Scientist: The target is bacterial 2,3,4,5-tetrahydropyridine-2,6-dicarboxylate N-acetyltransferase.

Target sequence: MPIYEFAGKRPVIAADAFIHPDAVVIGDATIGSLCHVAPGAVIRADFGPIAVGDGSSIQDNATVHVTPGDRVVIGRNVIVGHNAVLHDVTLHDRCVVGMGAVLLQKVVCERGVVIAAGSLVPQGMRIPEGKLAMGNPAKVVRDVSPELESYVTLGVEQYRELTRLYLRTMKEIPRG

Starting minibinder: GVAVVIYPDDDDEEYELEMKDEDGVVLGEFTVRLSFMSPKRKKKMKKLLKRLEKLIEKKKRKRQ

All structures and outcomes here are computed, with no binder made or measured.

What do R41H and L48F do to the binder?

Colleague: The pair is predicted to be strongly deleterious. In the starting design, R41 on the binder's helix forms a salt bridge with target E161, near the like-charged R164, while binder L48 rests on target T153 and L154. The mutant has no reliable placement. Shorter, mostly uncharged histidine may lose the bridge, and phenylalanine may crowd its neighbours.

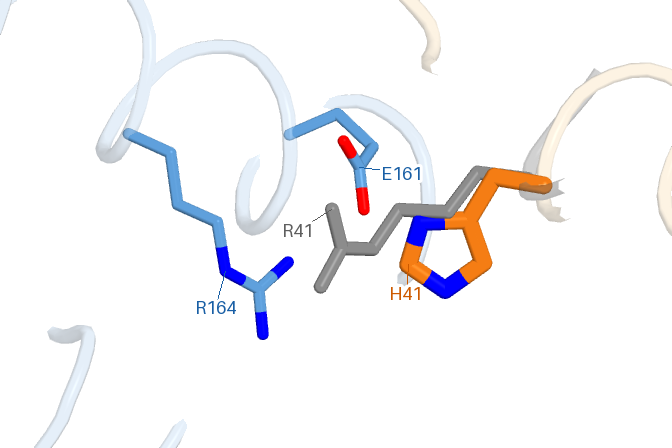
R41H beside target E161 and R164, with the old side chain gray, the new one orange and target residues blue. Here and below, any dashes link polar atoms that lie close in one sampled model; the text goes by what most predictions agree on, which may be fewer bonds.

Scientist: What about M45F with I56W, on the same helix?

Colleague: That mutant comes out far behind in the prediction. Binder M45 lies against target L154 and E157, while I56 only grazes target E147. Two bulky rings might keep the helix from seating, but the modelled complex is too uncertain to show this.

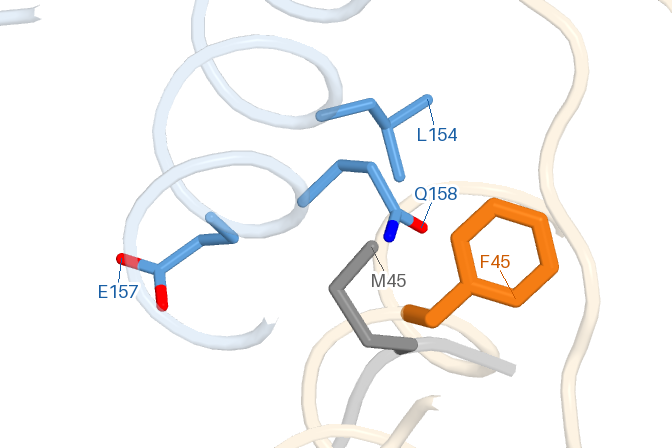
M45F laid onto the earlier design's pose, with target L154, E157 and Q158.

Scientist: And V2W with R33S, in the binder's strands?

Colleague: The calculation disfavors them. Tryptophan keeps valine's contacts with target L132 and R142 and adds M134 and V141. Serine preserves the backbone hydrogen bond to target Q158, although binder M37 slips off that residue. Extra contact thus guarantees no gain, and neither substitution is clearly the cause.

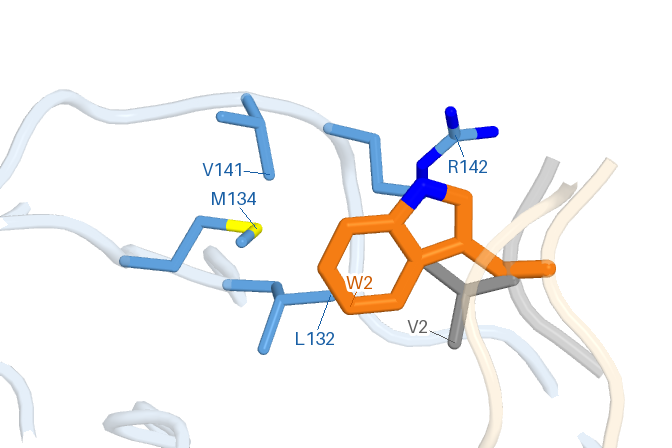
V2W among target L132, M134, V141 and R142.

Scientist: Suppose V4R is paired with R41H.

Colleague: This is strongly disfavored by the calculation. Binder V4, on the first strand, nestles against target E147, L148 and Y151. No dependable pose emerges for the mutant. A long, charged arginine probably suits that partly hydrophobic spot poorly, while histidine again risks the bridge to target E161.

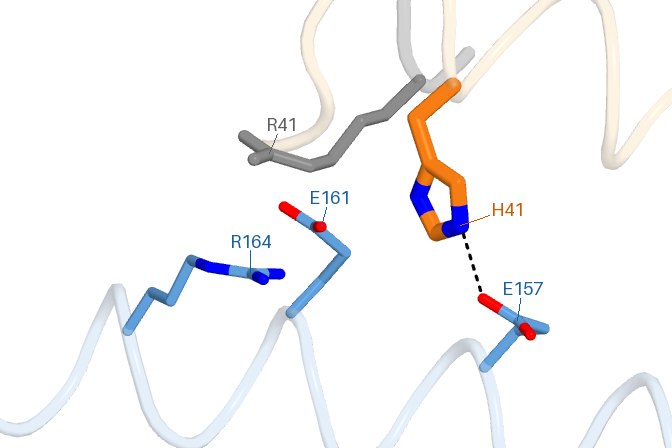
R41H with target E157, E161 and R164.

Scientist: How does V4Y fare alongside E29W?

Colleague: It falls far behind in the prediction. Tyrosine still meets target E147 and Y151 but loses L148, and W29 lacks the backbone hydrogen bond that E29 makes to target Y151. Binder V2 also leaves target L132 and R142, and M19 leaves target V114, suggesting that the larger residues displace the sheet.

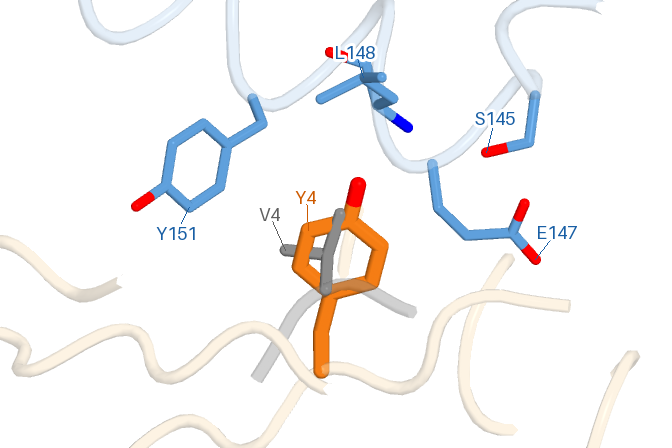
V4Y with target S145, E147, L148 and Y151.

Scientist: What happens with M19R and R41S?

Colleague: Together they are predicted to be highly deleterious. M19, on the binder's second strand, reaches a hydrophobic patch of target V114, L148 and Y151. Arginine retains only Y151, plausibly because its charge is costly to bury. Binder S41 hydrogen-bonds to target E161 but cannot form a salt bridge.

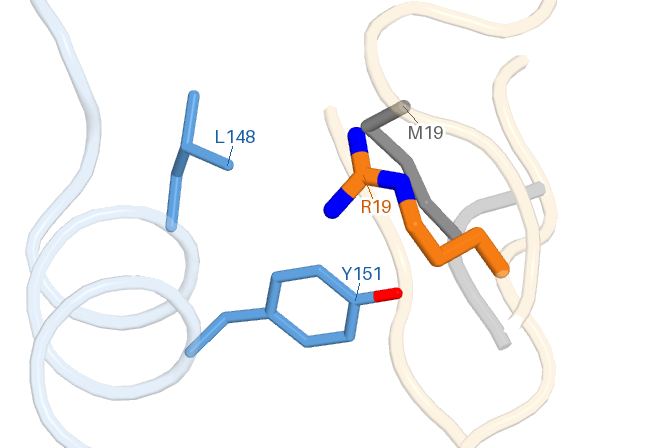
M19R near target L148 and Y151, with the old binder laid onto the new pose.

Scientist: And I6V with E29S?

Colleague: These are predicted to be neutral, so the starting sequence remains the best design so far. Neither isoleucine nor valine at binder position 6 touches the target consistently. S29 keeps the hydrogen bond to target Y151, which uses the binder's backbone and so apparently does not need glutamate.

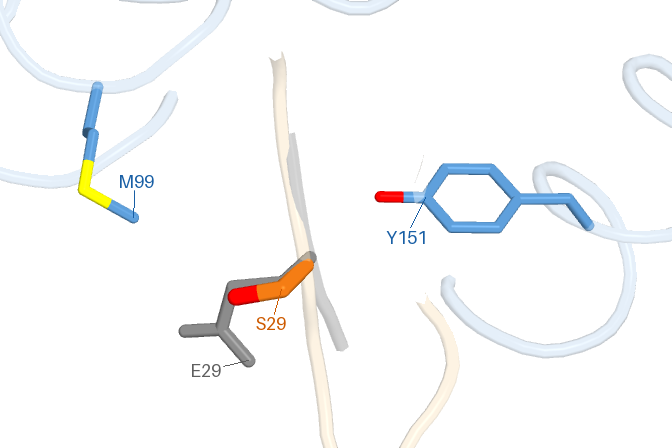
E29S with target M99 and Y151.

Scientist: What does the calculation make of R41K and K59M?

Colleague: It disfavors the mutant. K41 maintains the salt bridge to target E161 but no longer lies against R164. Farther along the binder's helix, M59 gives up lysine's bridge to target E147 and hardly reaches it. Either loss could matter.

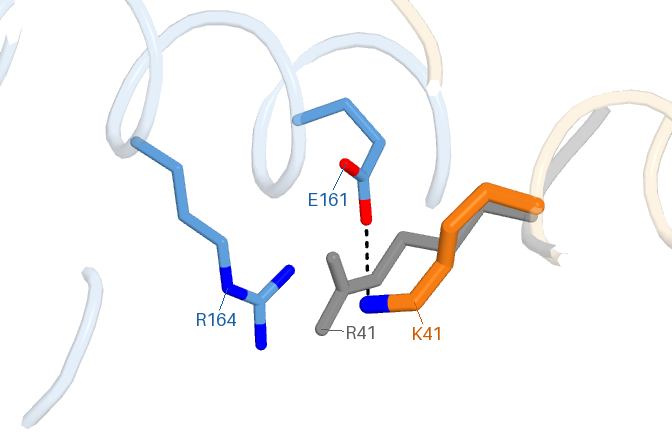
R41K beside target E161 and R164.

Scientist: How about R41Q with L55F?

Colleague: That pair comes out behind in the prediction. Binder Q41 touches target E161 without pairing charges, and binder F36 loses target L162. F55 covers the same target residues as leucine, P146 and E147, so the ring seems to offer little compensation.

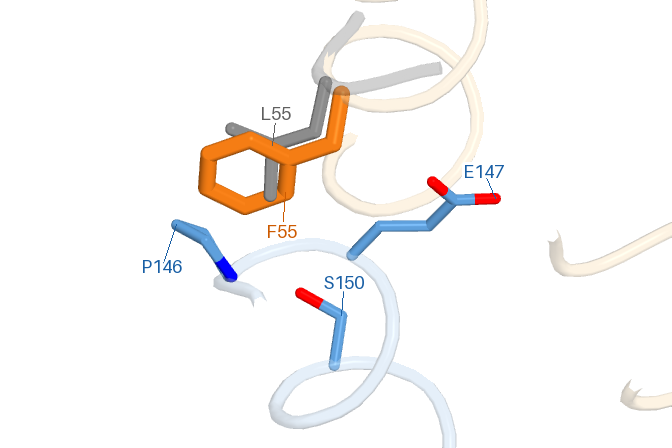
L55F with target P146, E147 and S150.

Scientist: What follows from R33Q and L52E?

Colleague: They are heavily disfavored by the calculation. Binder L52 sits against target E147, S150 and L154, while position 33 bonds to target Q158 through its backbone. The mutant cannot be placed with confidence, but glutamate at 52 would plausibly be uncomfortable between an acid and a leucine.

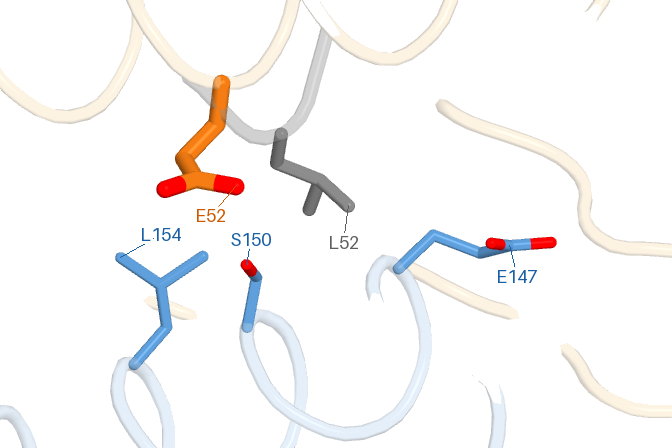
L52E laid onto the earlier design's pose, with target E147, S150 and L154.

Scientist: And replacing two methionines, with M19T and M37E?

Colleague: The prediction puts that mutant far behind. Its pose is unresolved, so only the old contacts offer clues. Threonine may be too short to span target V114, L148 and Y151. Binder M37, in a loop, touches target Q158 and E161, where glutamate could meet charge repulsion.

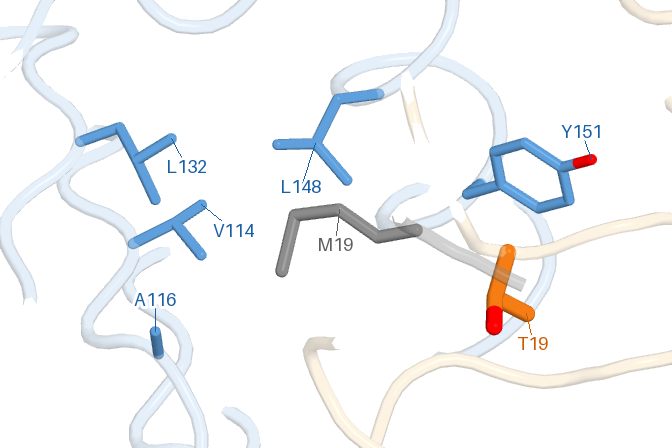
M19T with target V114, A116, L132, L148 and Y151.

Scientist: What about L27K with R41N?

Colleague: They are predicted to be strongly deleterious. L27, on the binder's third strand, contacts target A116 and M134, and its backbone hydrogen-bonds to that of A117. Lysine keeps the bond and A116 but loses hydrophobic M134. Binder N41 replaces the salt bridge to target E161 with a hydrogen bond. Both changes may contribute.

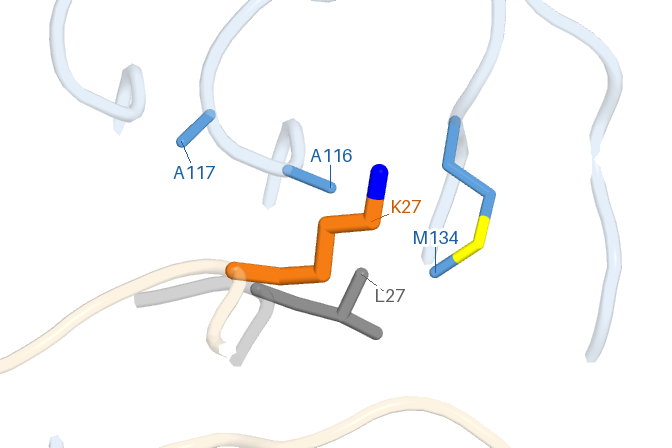
L27K with target A116, A117 and M134.

Scientist: How do V32I and R33D compare with the starting design?

Colleague: They come out ahead in the prediction, and both carry forward in the best design so far. Binder V32 only brushes target L154 and Q158, whereas isoleucine, one carbon larger, settles against both. D33 keeps the backbone bond to target Q158. Fuller packing at 32 is a plausible reason, even though binder M45 loses target L154 and M37 loses target Q158, but the charge reversal at 33 could also help.

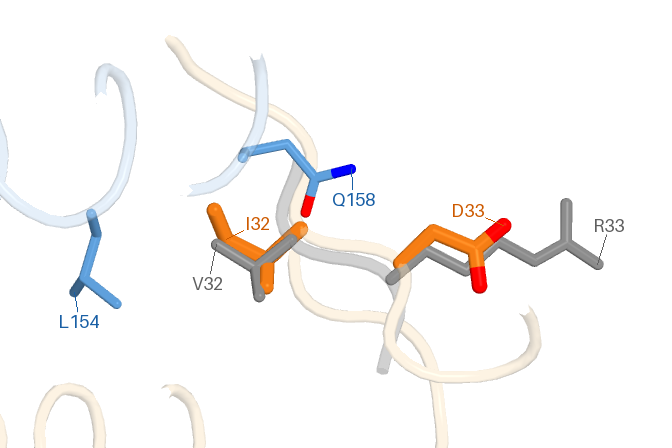
V32I and R33D with target L154 and Q158.

Scientist: From that design, what do L17V and F36Y do?

Colleague: The calculation strongly disfavors them. L17, on the binder's second strand, spans target Y151 and L154, while valine reaches only Y151. In the binder's loop, Y36 keeps target E161 and L165 but loses L162. Binder F30 also shifts from target I79 to L154, and D33 loses its bond to target Q158.

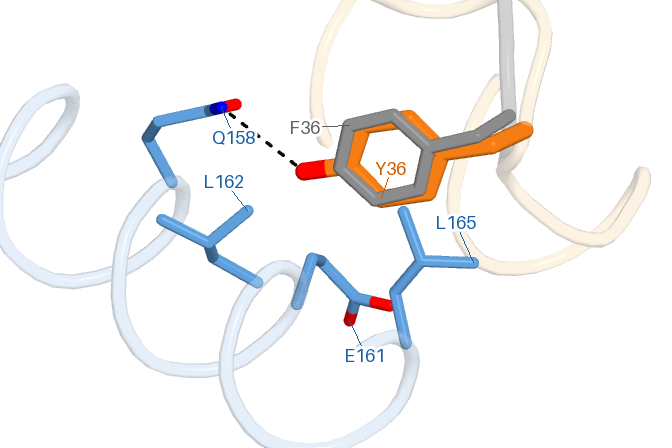
F36Y with target Q158, E161, L162 and L165.

Scientist: And L49F together with L52D?

Colleague: This mutant lands far behind in the prediction. Both binder leucines contact target L154, and no trustworthy arrangement is found once they are replaced. Aspartate would bring negative charge near target E147 while removing hydrophobic surface, and phenylalanine may be too bulky.

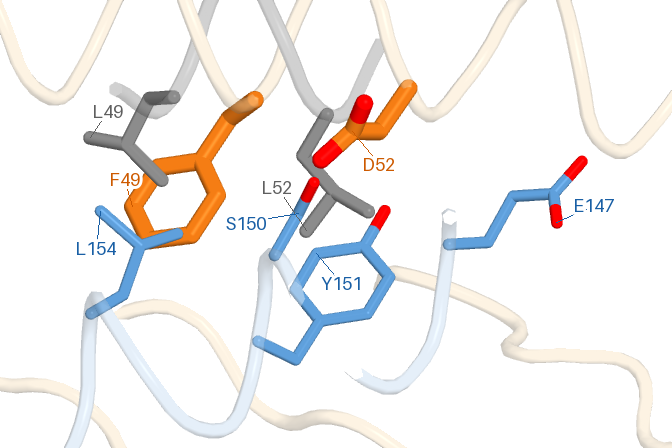
L52D and L49F with target E147, S150, Y151 and L154.

Scientist: What if the substitutions are L17R and L52S?

Colleague: The predicted effect is severely deleterious. These leucines approach target L154 from the binder's sheet and helix. The new contacts are uncertain, but charged and polar replacements probably strip away that nonpolar cover. Serine is uncharged, so repulsion alone would not account for all the mutants at 52.

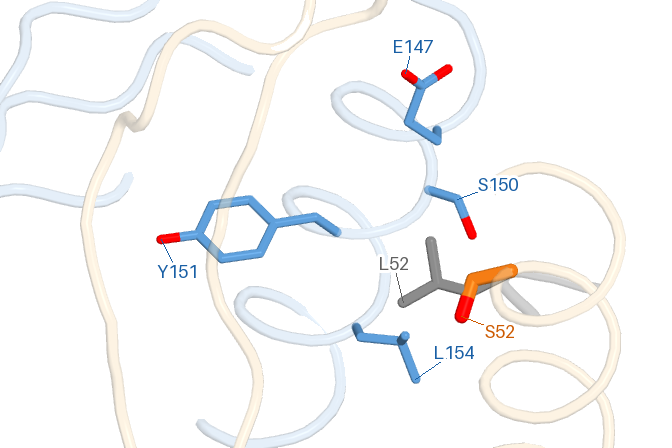
L52S laid onto the earlier design's pose, with target E147, S150, Y151 and L154.

Scientist: Where do D33N and R41A come out?

Colleague: Behind the best design so far, in the prediction. Binder N33 retains the backbone bond to target Q158. A41 still touches target E161 but loses the salt bridge and the contact with R164. That fits a preference for arginine, although position 41 never changes alone.

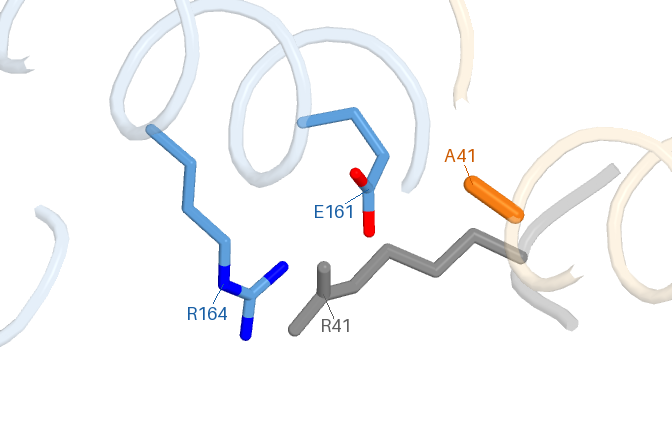
R41A beside target E161 and R164.

Scientist: What about A3G with E22S?

Colleague: The pair is predicted to be beneficial, and both join the best design so far. Binder A3 has no lasting target contact, and glycine only skims target E147 and L148. Its neighbours gain more: V2 reaches target L148, and the V4 backbone hydrogen-bonds to target E147. Binder I56 now rests on E147 in place of K59, which keeps its salt bridge, while binder G28 loses its bond to target Y151. Glycine may let the first strand settle closer. Loop position 22 makes no steady contact either way, but its contribution cannot be excluded.

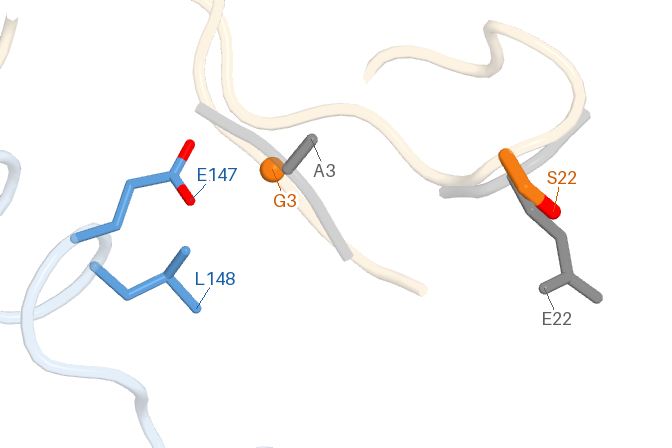
A3G and E22S, with target E147 and L148.

Scientist: On that background, how do L17V and L34M fare?

Colleague: They are strongly disfavored by the calculation. Binder V17 again loses target L154, and F30 again moves from target I79 to L154. Binder I32 also loses target Q158. Loop position 34 has no persistent contact before or after, so the repeated pattern points toward L17V without isolating it.

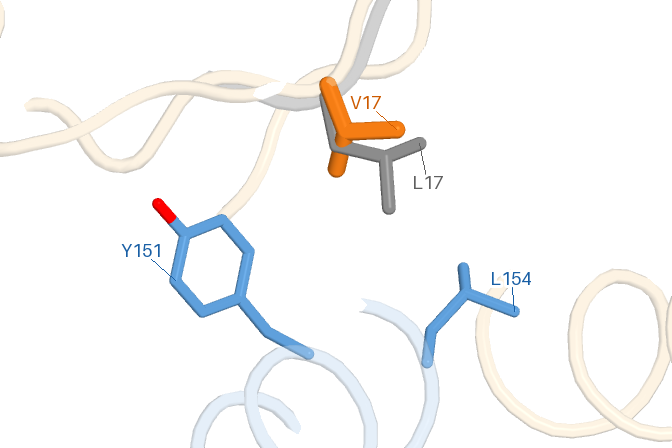
L17V with target Y151 and L154.

Scientist: Which design is best overall?

Colleague: The one carrying A3G, E22S, V32I and R33D. It comes out far ahead of the start in the prediction, with a confidently modelled interface.

Final sequence: GVGVVIYPDDDDEEYELEMKDSDGVVLGEFTIDLSFMSPKRKKKMKKLLKRLEKLIEKKKRKRQ

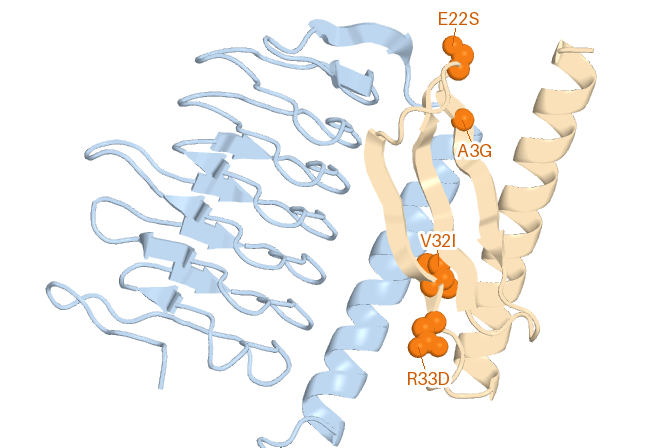
The final complex, with the target pale blue, the binder pale orange and side chains that differ from the start as orange spheres.

Scientist: So what does this target want from a binder?

Colleague: The predictions favor hydrophobic cover around target Y151 and L154, supplied by binder L17, F30 and I32 from the sheet and L48, L49 and L52 from the helix. Beside that, they favor small valines at binder positions 2 and 4, a long nonpolar M19 against target V114 and L148, and L27 against target A116 and M134. Glycine at binder position 3 may help that edge fit.

Among polar contacts, the favored design keeps binder R41 paired with target E161, K44 with target E157, and K59 with target E147. Binder positions 4, 27, 29 and 33 make backbone hydrogen bonds to target E147, A117, Y151 and Q158, respectively, and the bond at 33 survives several different side chains.

The predictions disfavor mutants that put charged or polar residues at binder positions 17, 19, 27 or 52, shorten L17, replace R41, or introduce large aromatic rings at the interface. Since substitutions come in pairs, each preference is an inference, but together they favor modest adjustments of fit that preserve the hydrophobic contacts and their surrounding salt bridges.